Tuning an antibody Fv against lumazine synthase

The target was 6,7-dimethyl-8-ribityllumazine synthase: MRFAIVRSRFNAPITQALLDGARRGFADAKIESDLVDDYEVPGAFELPVAALWLAQTKKYNAIVCLGCVVRGQTPHFEYVAREAARGIADVALRTGTPVMFGVLTTDTLEQAQARADAAGASASSHAEAQTRSNKGYEAAQSAVDMALLRRKFDI

The starting Fv, with heavy (HC) and light (LC) chains each numbered sequentially: VH: QVQLVQSGAEVVKPGASVKVSCKASGYTFTSDFIHWVRQAPGQGLEWIGSIIPRWNYKNYAQKFQGRATLTVDTSISTAYMELSRLRSDDTAVYYCTRWKWSEQYVTDVWGKGTTVTVSS VL: DIVMTQTPLSLSVTPGQPASISCKSSQSLFHFYGPDQLSWYLQKPGQSPQSLIYKVSNRFSGVPDRFSGSGSGTDFTLKISRVEAEDVGVYYCGQVDETTLTFGSGTKVEIK

Here is the predicted structure of the unmutated complex.
């Protein structure tokens, strides 16, 4: 199975940590790293159109969108968050390709940071639990689950 | 009180490396960026790079890519800037500064600087 | 990369008179996802830089209200309504493009 990740650039330290979490999530699900392609867009508002382009290639069993939108960073918070969620759902319904919503939409930067933490390979059991709560990790696990579910329907 | 305490002056030879330290106190070290900025004698401020300790996330100015290395030791709340293959025009005062990422997006606390002299 | 151009390079001001420093960026600092990230710094003789203004127009705590910042897009200005002796030094504008920092060339302000 092949997967794509589309990562927004705005709030890059958080979205990079989400990408690292997503790659860990795919690795834990036994997906070879060369079967996961990653792409970058300016921000969460651009995630839906990029997901649409990737779904239209028919190359991917699922797509993971990663982003971070924090209330107060921009007066456009409500629009960016709403359009990212609506657009990502719409791409999935229109194309039949699962598209995972790995976009943090939080009231504070600290809340977003907490959902992007991950531990190294030699970390404690608490640090590993923190890795599994990484939004990118969760999205990658869900992408594998949805790809497997879709395969059951032979479509 | 937020403080950034830098290591002492260094005199080094051309071709060598130097490693400057910046010890932070009075805030949560892992949550904000440390930026490194230098100033050659009689010159303006020049950005070298940044690091956020939480994820070891780094960026470098193009001019310093491949020569500067930013690291952290979170156990002692200390950031490091290493500059390799030194030349005489690397003689400068090297500053660390904290950038509050959240609501301010601006450097708000500066170290006192570390003078690095590259001399044969 | 973004280039920040400051004018004038130096400024000699009679105490009590206004001063104005311009900072122009080579490309717009407008961010759809965030505010304009333009800051001003003062380096007094023999000292490290100190932060004056962030996000174009916001003063840091302890910065006198005679300092004001304004601007948008590519054009930004620092104004000092009444220059005092303690205001001498080199003023820098600085820009943060997400995680990078770019400084202007500096403007030296002197009393006379």
């Amino acid at each position: 199975m092949r997967f794509a990740i589309v990562r927004s650039r705005f709030n890059a330290p958080i979205t990079q940590a989400l990408l690292d979490g997503a790659r860990r999530g795919f690795a834990d699900a036994k997906i070879e790293s060369d079967l996961v392609d990653d792409y970058e867009v300016p921000g969460a508002f651009e995630l839906p159109v990029a997901a649409l382009w990737l779904a239209q290639t028919k190359k991917y069993n699922a797509i993971v969108c990663l982003g971070c939108v924090v209330r107060g960073q921009t007066p456009h918070f409500e629009y960016v968050a709403r359009e990212a969620a609506r657009g990502i759902a719409d791409v999935a319904l229109r194309t039949g390709t699962p598209v995972m919503f790995g976009v943090l939409t939080t009231d504070t930067l600290e809340q977003a940071q907490a959902r992007a933490d991950a531990a190294g390979a030699s970390a404690s059991s608490h640090a590993e639990a923190q890795t599994r709560s990484n939004k990118g990790y969760e999205a990658a696990q869900s992408a594998v689950d949805m790809a497997l579910l879709r395969r059951k329907f032979d479509i | 009180q937020v403080q950034l305490v830098q290591s002492g002056a260094e005199v080094v030879k051309p071709g060598a490396s130097v490693k400057v330290s910046c010890k932070a106190s009075g805030y949560t070290f892992t949550s904000d960026f440390i930026h490194w900025v230098r100033q050659a004698p009689g010159q303006g401020l020049e950005w070298i790079g940044s690091i956020i300790p939480r994820w070891n996330y780094k960026n470098y100015a193009q001019k310093f890519q491949g020569r500067a290395t930013l690291t952290v030791d979170t156990s002692i709340s200390t950031a490091y800037m290493e500059l390799s293959r030194l030349r005489s025009d690397d003689t400068a005062v090297y500053y660390c500064t904290r950038w509050k990422w959240s609501e301010q997006y601006v450097t708000d606390v500066w170290g006192k600087g570390t003078t690095v002299t590259v001399s044969s | 990369d973004i280039v920040m151009t400051q004018t004038p390079l130096s400024l000699s001001v009679t105490p009590g008179q206004p001063a104005s420093i311009s900072c122009k960026s080579s490309q717009s600092l407008f961010h759809f996802y965030g505010p304009d990230q333009l800051s001003w710094y003062l380096q007094k003789p023999g000292q490290s830089p100190q932060s004056l203004i962030y996000k174009v127009s916001n003063r840091f705590s302890g910065v006198p209200d005679r300092f004001s910042g304004s601007g948008s897009g590519t054009d930004f200005t620092l104004k000092i309504s009444r220059v005092e002796a303690e205001d001498v030094g080199v003023y820098y504008c600085g820009q943060v493009d997400e995680t990078t920092l770019t400084f202007g060339s500096g403007t030296k302000v002197e009393i006379k």

All structures and binding changes here came from computational predictions for each mutant, and none were measured.

The first mutant paired HC R54K with HC S102R, and there was reason to expect much weaker binding. HC R54 had lain against target Q113 and formed a salt bridge with target D117, while HC S102 only grazed target L109. The mutant could not be placed on the target with confidence, so neither mutation could be singled out. The starting design remained the template.

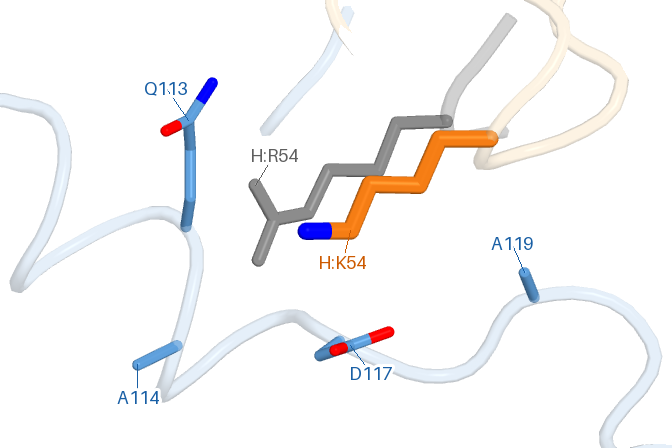
HC R54K near target Q113 and D117, with the old side chain in gray, the new one in orange and target residues in blue. These views use one predicted model apiece and draw its polar contacts as dashes; the discussion ignores those that don't recur across predictions.

With HC I52F and HC Q104M, the Fv was predicted to engage the target more strongly than the template did. HC 52 traded a faint contact with target P13 for one with Q113, and HC 104 had no consistent contact before or after. Elsewhere, LC E98 settled against target F10, and HC W55 lost a hydrogen bond to the target's A116 backbone. These shifts did not clearly explain the gain. This mutant became the template.

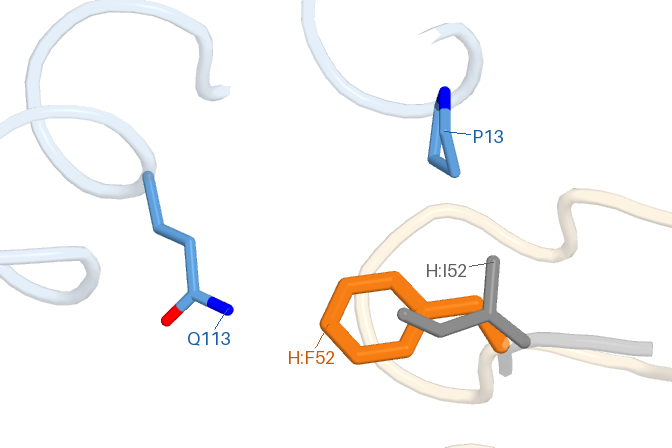
HC I52F with target P13 and Q113.

On the prediction, HC W101Y made binding about the same. The tryptophan in CDR-H3 had covered target P13, I14, L109 and Q113. Tyrosine kept the first three and added a hydrogen bond to target N11, which may have offset its smaller ring. The template was unchanged.

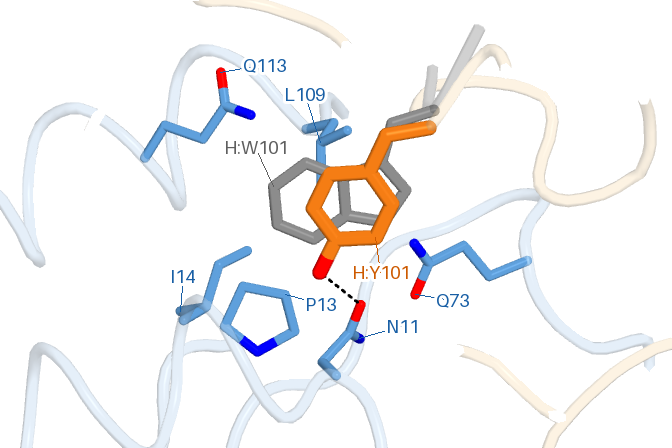
HC W101Y with target N11, P13, I14, L109 and Q113.

HC Y105G with LC E98K seemed to disfavor complex formation in the model. Glycine gave up a marginal contact with target Q73. LC E98 had rested on target F10 and hydrogen-bonded to the N11 backbone, whereas lysine lost both contacts and put a positive charge near target R9. Either mutation could have been responsible, and both were dropped.

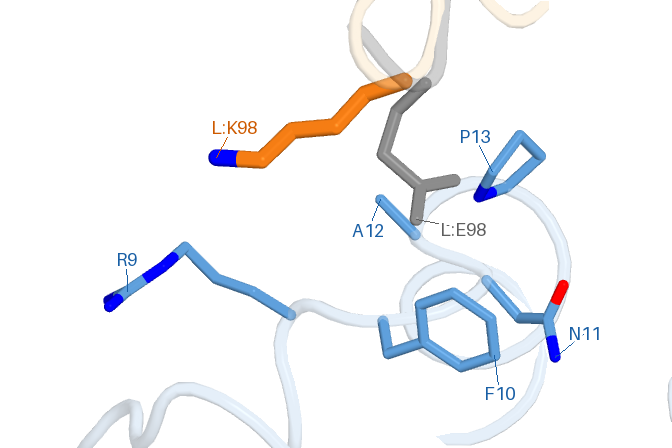
LC E98K beside target R9, F10 and N11.

After LC Y33F, modelled binding moved sharply downward. This CDR-L1 tyrosine had nestled among target F10, G43, F45, E46 and V80, hydrogen-bonding to E46 and the F45 backbone. Phenylalanine touched the same residues but, lacking the hydroxyl, made neither bond. Neighboring LC F32 also lost its backbone hydrogen bond to target T74. The hydroxyl appeared to anchor the loop, and the tyrosine stayed.

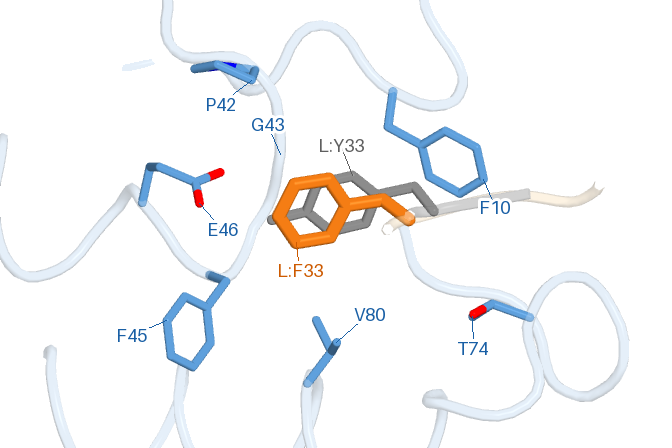
LC Y33F among target F10, G43, F45, E46 and V80.

The computed verdict on HC F33Y with HC W55Y was that the pair destabilized binding. HC 33 stayed on target P13. In CDR-H2, HC W55 had spanned target P13, I14, A17, Q113, A116 and D117, but tyrosine packed against only P13 and A17, though it kept the hydrogen bond to D117. The reduced coverage was a plausible cause, with the HC 33 mutation as a confounder. Neither was kept.

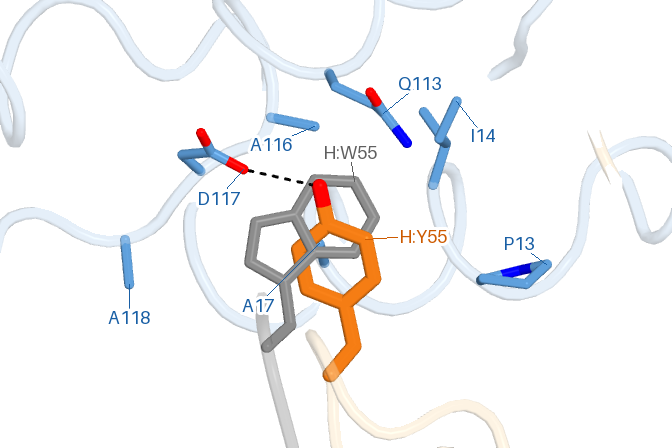
HC W55Y with target P13, I14, A17, Q113, A116 and D117.

HC S31A combined with LC Y33F was expected to make binding much weaker. HC 31 brushed target Q113 as either residue, while LC F33 again lacked the hydrogen bonds to target F45 and E46. Since LC Y33F had caused a large loss alone, this discarded mutant said little about the alanine.

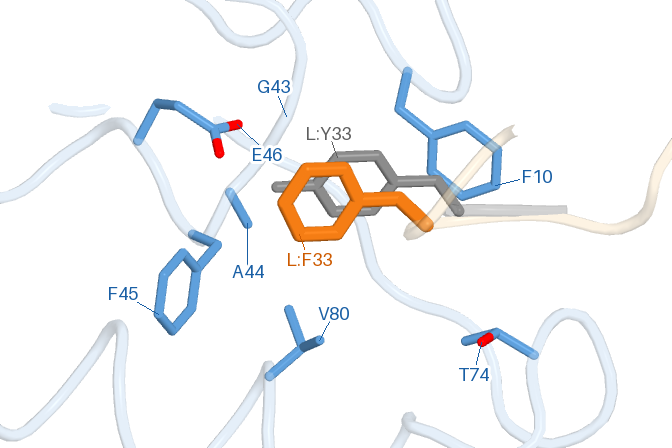
LC Y33F with target F10, F45, E46 and V80.

The mutant carrying HC F52I and HC V106I engaged the target about as strongly as the template in the model. The restored isoleucine at HC 52 leaned on target P13 instead of skimming Q113, and HC 106 made no lasting contact either way. Phenylalanine thus seemed dispensable here, unless HC V106I had compensated. The template kept HC F52 and V106.

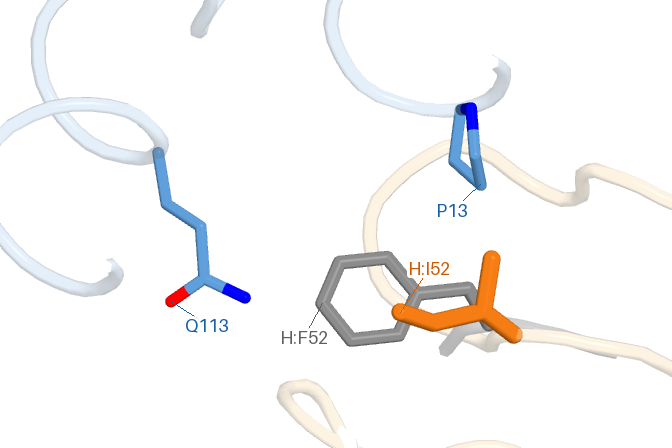
HC F52I with target P13 and Q113.

By prediction, LC Y33R made binding far weaker. Arginine formed a salt bridge with target E46 and lay along F10, P42 and G43, but it lost the packing on F45 and V80 and the hydrogen bond to the F45 backbone. A complementary charge apparently could not replace a rigid ring with a well-placed hydroxyl, so the template stood.

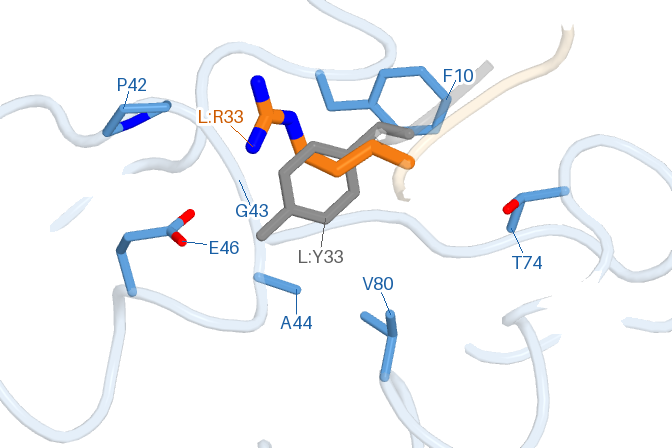
LC Y33R with target F10, P42, G43 and E46.

HC F33W with LC Y33T seemed to strongly disfavor the modelled complex. The HC tryptophan sat on target P13, as phenylalanine had. Threonine offered a hydroxyl but was probably too short, making only glancing contacts in the tyrosine's site and neither of its hydrogen bonds. HC Y57 gained hydrogen bonds to target D20 and the A17 backbone, without rescuing the pair. Both mutations were left behind.

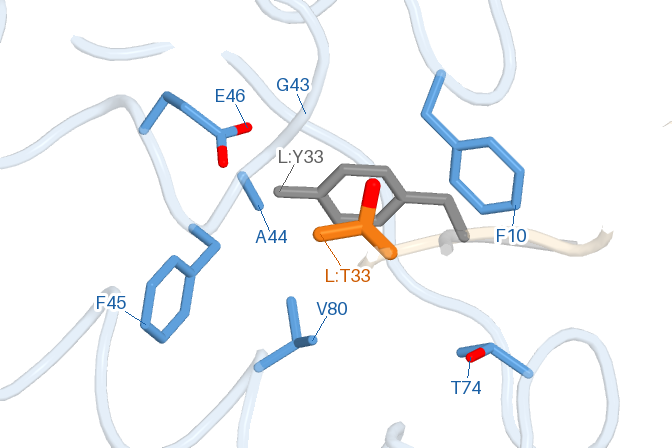
LC Y33T with target F10, G43, F45, E46 and T74.

Predicted binding moved downward after HC Y105R and LC Y33Q. The HC arginine reached target F10 and hydrogen-bonded to N11, where tyrosine had only skimmed Q73. The LC glutamine kept a hydrogen bond to target E46 and added bonds to the A44 backbone and T74, but it lost the F45 backbone bond and the packing on F10. Polar contacts may have partly replaced the tyrosine's, though the two mutations could not be separated. Neither entered the template.

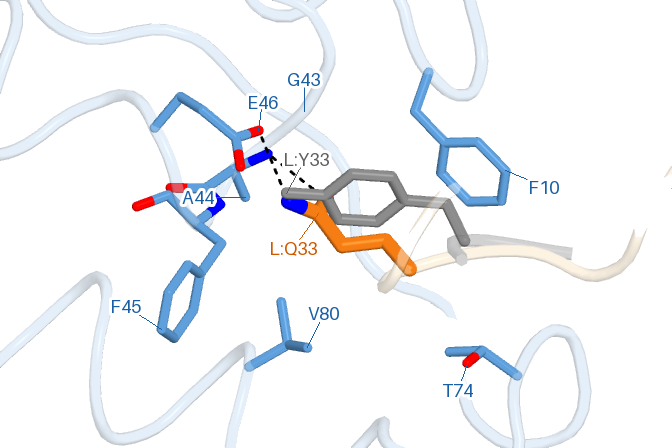
LC Y33Q with target G43, A44, F45, E46, T74 and V80.

HC W55F was judged stabilizing for binding in the model. Phenylalanine gave up the hydrogen bond to target D117 but still covered P13, I14, A17, Q113 and A116. Nearby, HC R54 gained a salt bridge with target E110, and HC F52 packed against Q113. Together with the earlier tyrosine mutant, this suggested that broad coverage of this helical patch mattered more than the hydrogen bond. This mutant became the template.

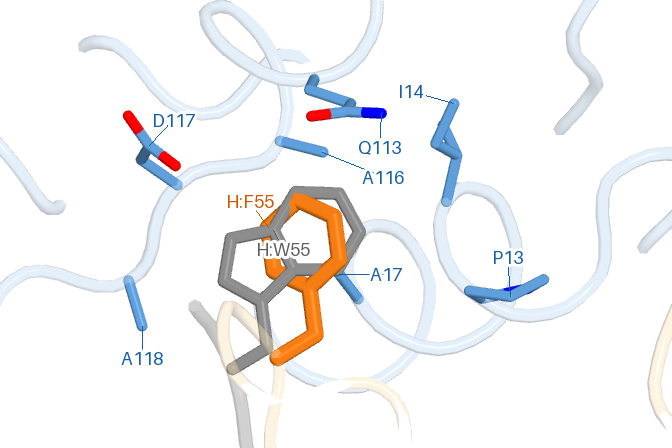
HC W55F with target P13, I14, A17, Q113, A116 and D117.

LC F32Y with LC E98R was expected to make binding neither stronger nor weaker. LC Y32 kept the backbone hydrogen bond to target T74 and the contact with H76, but left V80. LC R98 lost the glutamate's contacts with target F10, N11 and A12 and lay against the like-charged R9. The contacts did not explain why this was tolerated, but it cautioned against blaming the earlier lysine mutant's loss on charge alone. The template did not change.

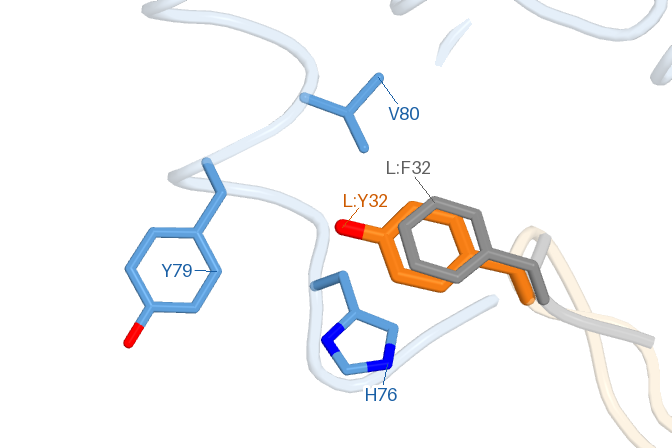
LC F32Y with target H76, Y79 and V80.

The LC Y33D mutant was predicted to engage the target less strongly than the template. Aspartate touched target F10, G43 and A44 and hydrogen-bonded to the A44 backbone, but lost F45, E46 and V80. LC F32 also lost its bond to target T74. A short, acidic side chain was probably a poor match for a site that included a glutamate, and tyrosine was retained.

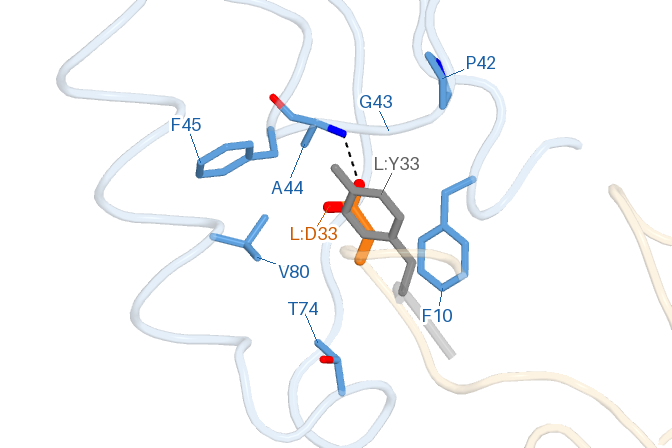
LC Y33D with target F10, G43, A44, F45 and V80.

In the prediction, LC E98Q made essentially no difference to binding. Glutamine kept the contact with target F10 and the hydrogen bond to the N11 backbone, while losing the bond to the A12 backbone. The negative charge at this CDR-L3 position therefore looked unnecessary. The template kept its glutamate.

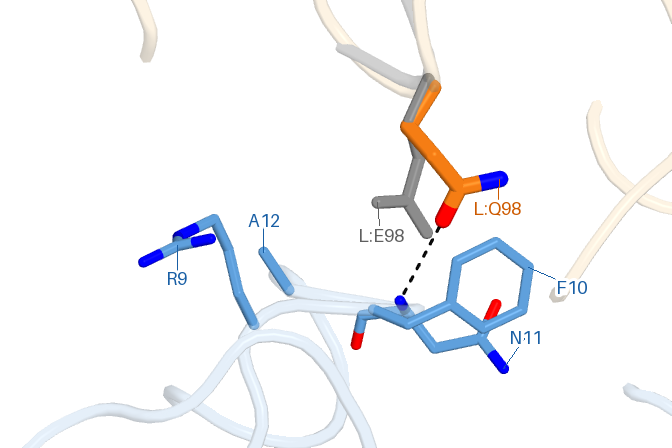
LC E98Q with target F10, N11 and A12.

HC W101Y with LC H31N seemed to favor complex formation in the model. HC Y101 again hydrogen-bonded to target N11 while staying on P13, I14 and L109. LC N31 only brushed target F10, on which histidine had rested, and LC Y33 and LC E98 gained packing on target E46 and P13, respectively. HC W101Y had been neutral on an earlier template, so the gain could have come from LC H31N, the pairing or the new background. Both mutations joined the template.

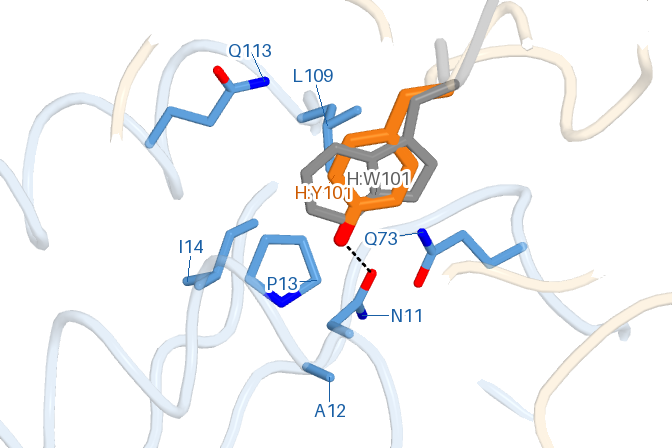
HC W101Y with target N11, P13, I14 and L109.

After HC F55L, computed binding moved downward. Leucine held on to target P13 and I14 but no longer reached A17, Q113, A116 or D117. New contacts elsewhere, including a salt bridge from LC D97 to target R9, did not make up the loss. Hydrophobicity alone seemed insufficient without a ring to span the patch, so phenylalanine stayed.

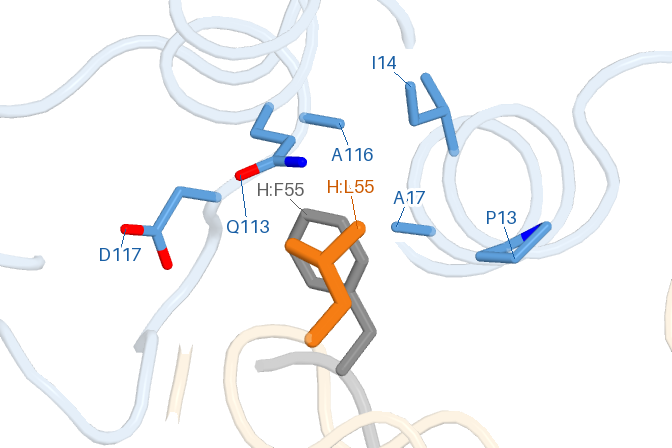
HC F55L with target P13, I14, A17, Q113, A116 and D117.

The best design carried HC I52F, W55F, W101Y and Q104M along with LC H31N. It was predicted to bind far better than the starting Fv, with a confidently modelled interface.

Its sequence was: VH: QVQLVQSGAEVVKPGASVKVSCKASGYTFTSDFIHWVRQAPGQGLEWIGSIFPRFNYKNYAQKFQGRATLTVDTSISTAYMELSRLRSDDTAVYYCTRWKYSEMYVTDVWGKGTTVTVSS VL: DIVMTQTPLSLSVTPGQPASISCKSSQSLFNFYGPDQLSWYLQKPGQSPQSLIYKVSNRFSGVPDRFSGSGSGTDFTLKISRVEAEDVGVYYCGQVDETTLTFGSGTKVEIK

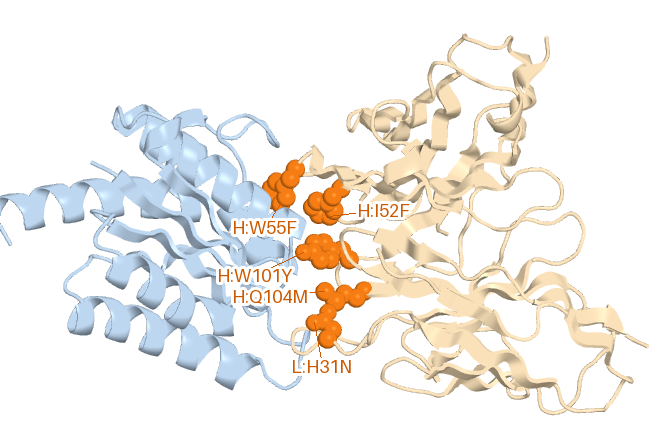
The final complex, with the target in pale blue, the Fv in pale orange and side chains that differ from the start as orange spheres.

The predictions favored two main points of attachment on this target. One was LC Y33, with its ring among target F10, G43, F45 and V80 and hydrogen bonds to E46 and the F45 backbone, supported by LC F32 at target T74 and H76. The other was a cluster of HC aromatics around target P13: F33, F52, F55, Y57 and Y101. Phenylalanine did best at HC 55, spanning the helical surface from target P13 to D117, while HC 101 accepted either tryptophan or tyrosine over target I14 and L109. Alongside them, HC R54 paired with target E110 and D117, although its importance was never tested alone. LC 98 needed no particular charge.

The predictions argued most firmly against replacing LC Y33, since every mutant that did so fared worse, whether the substitute was aromatic, polar or charged. They also disfavored leucine at HC 55 and the combination of HC R54K and S102R. At both LC 33 and HC 55, the favored side chain was a ring that covered its site, and keeping a hydrogen bond or adding a salt bridge did not appear to make up for lost coverage.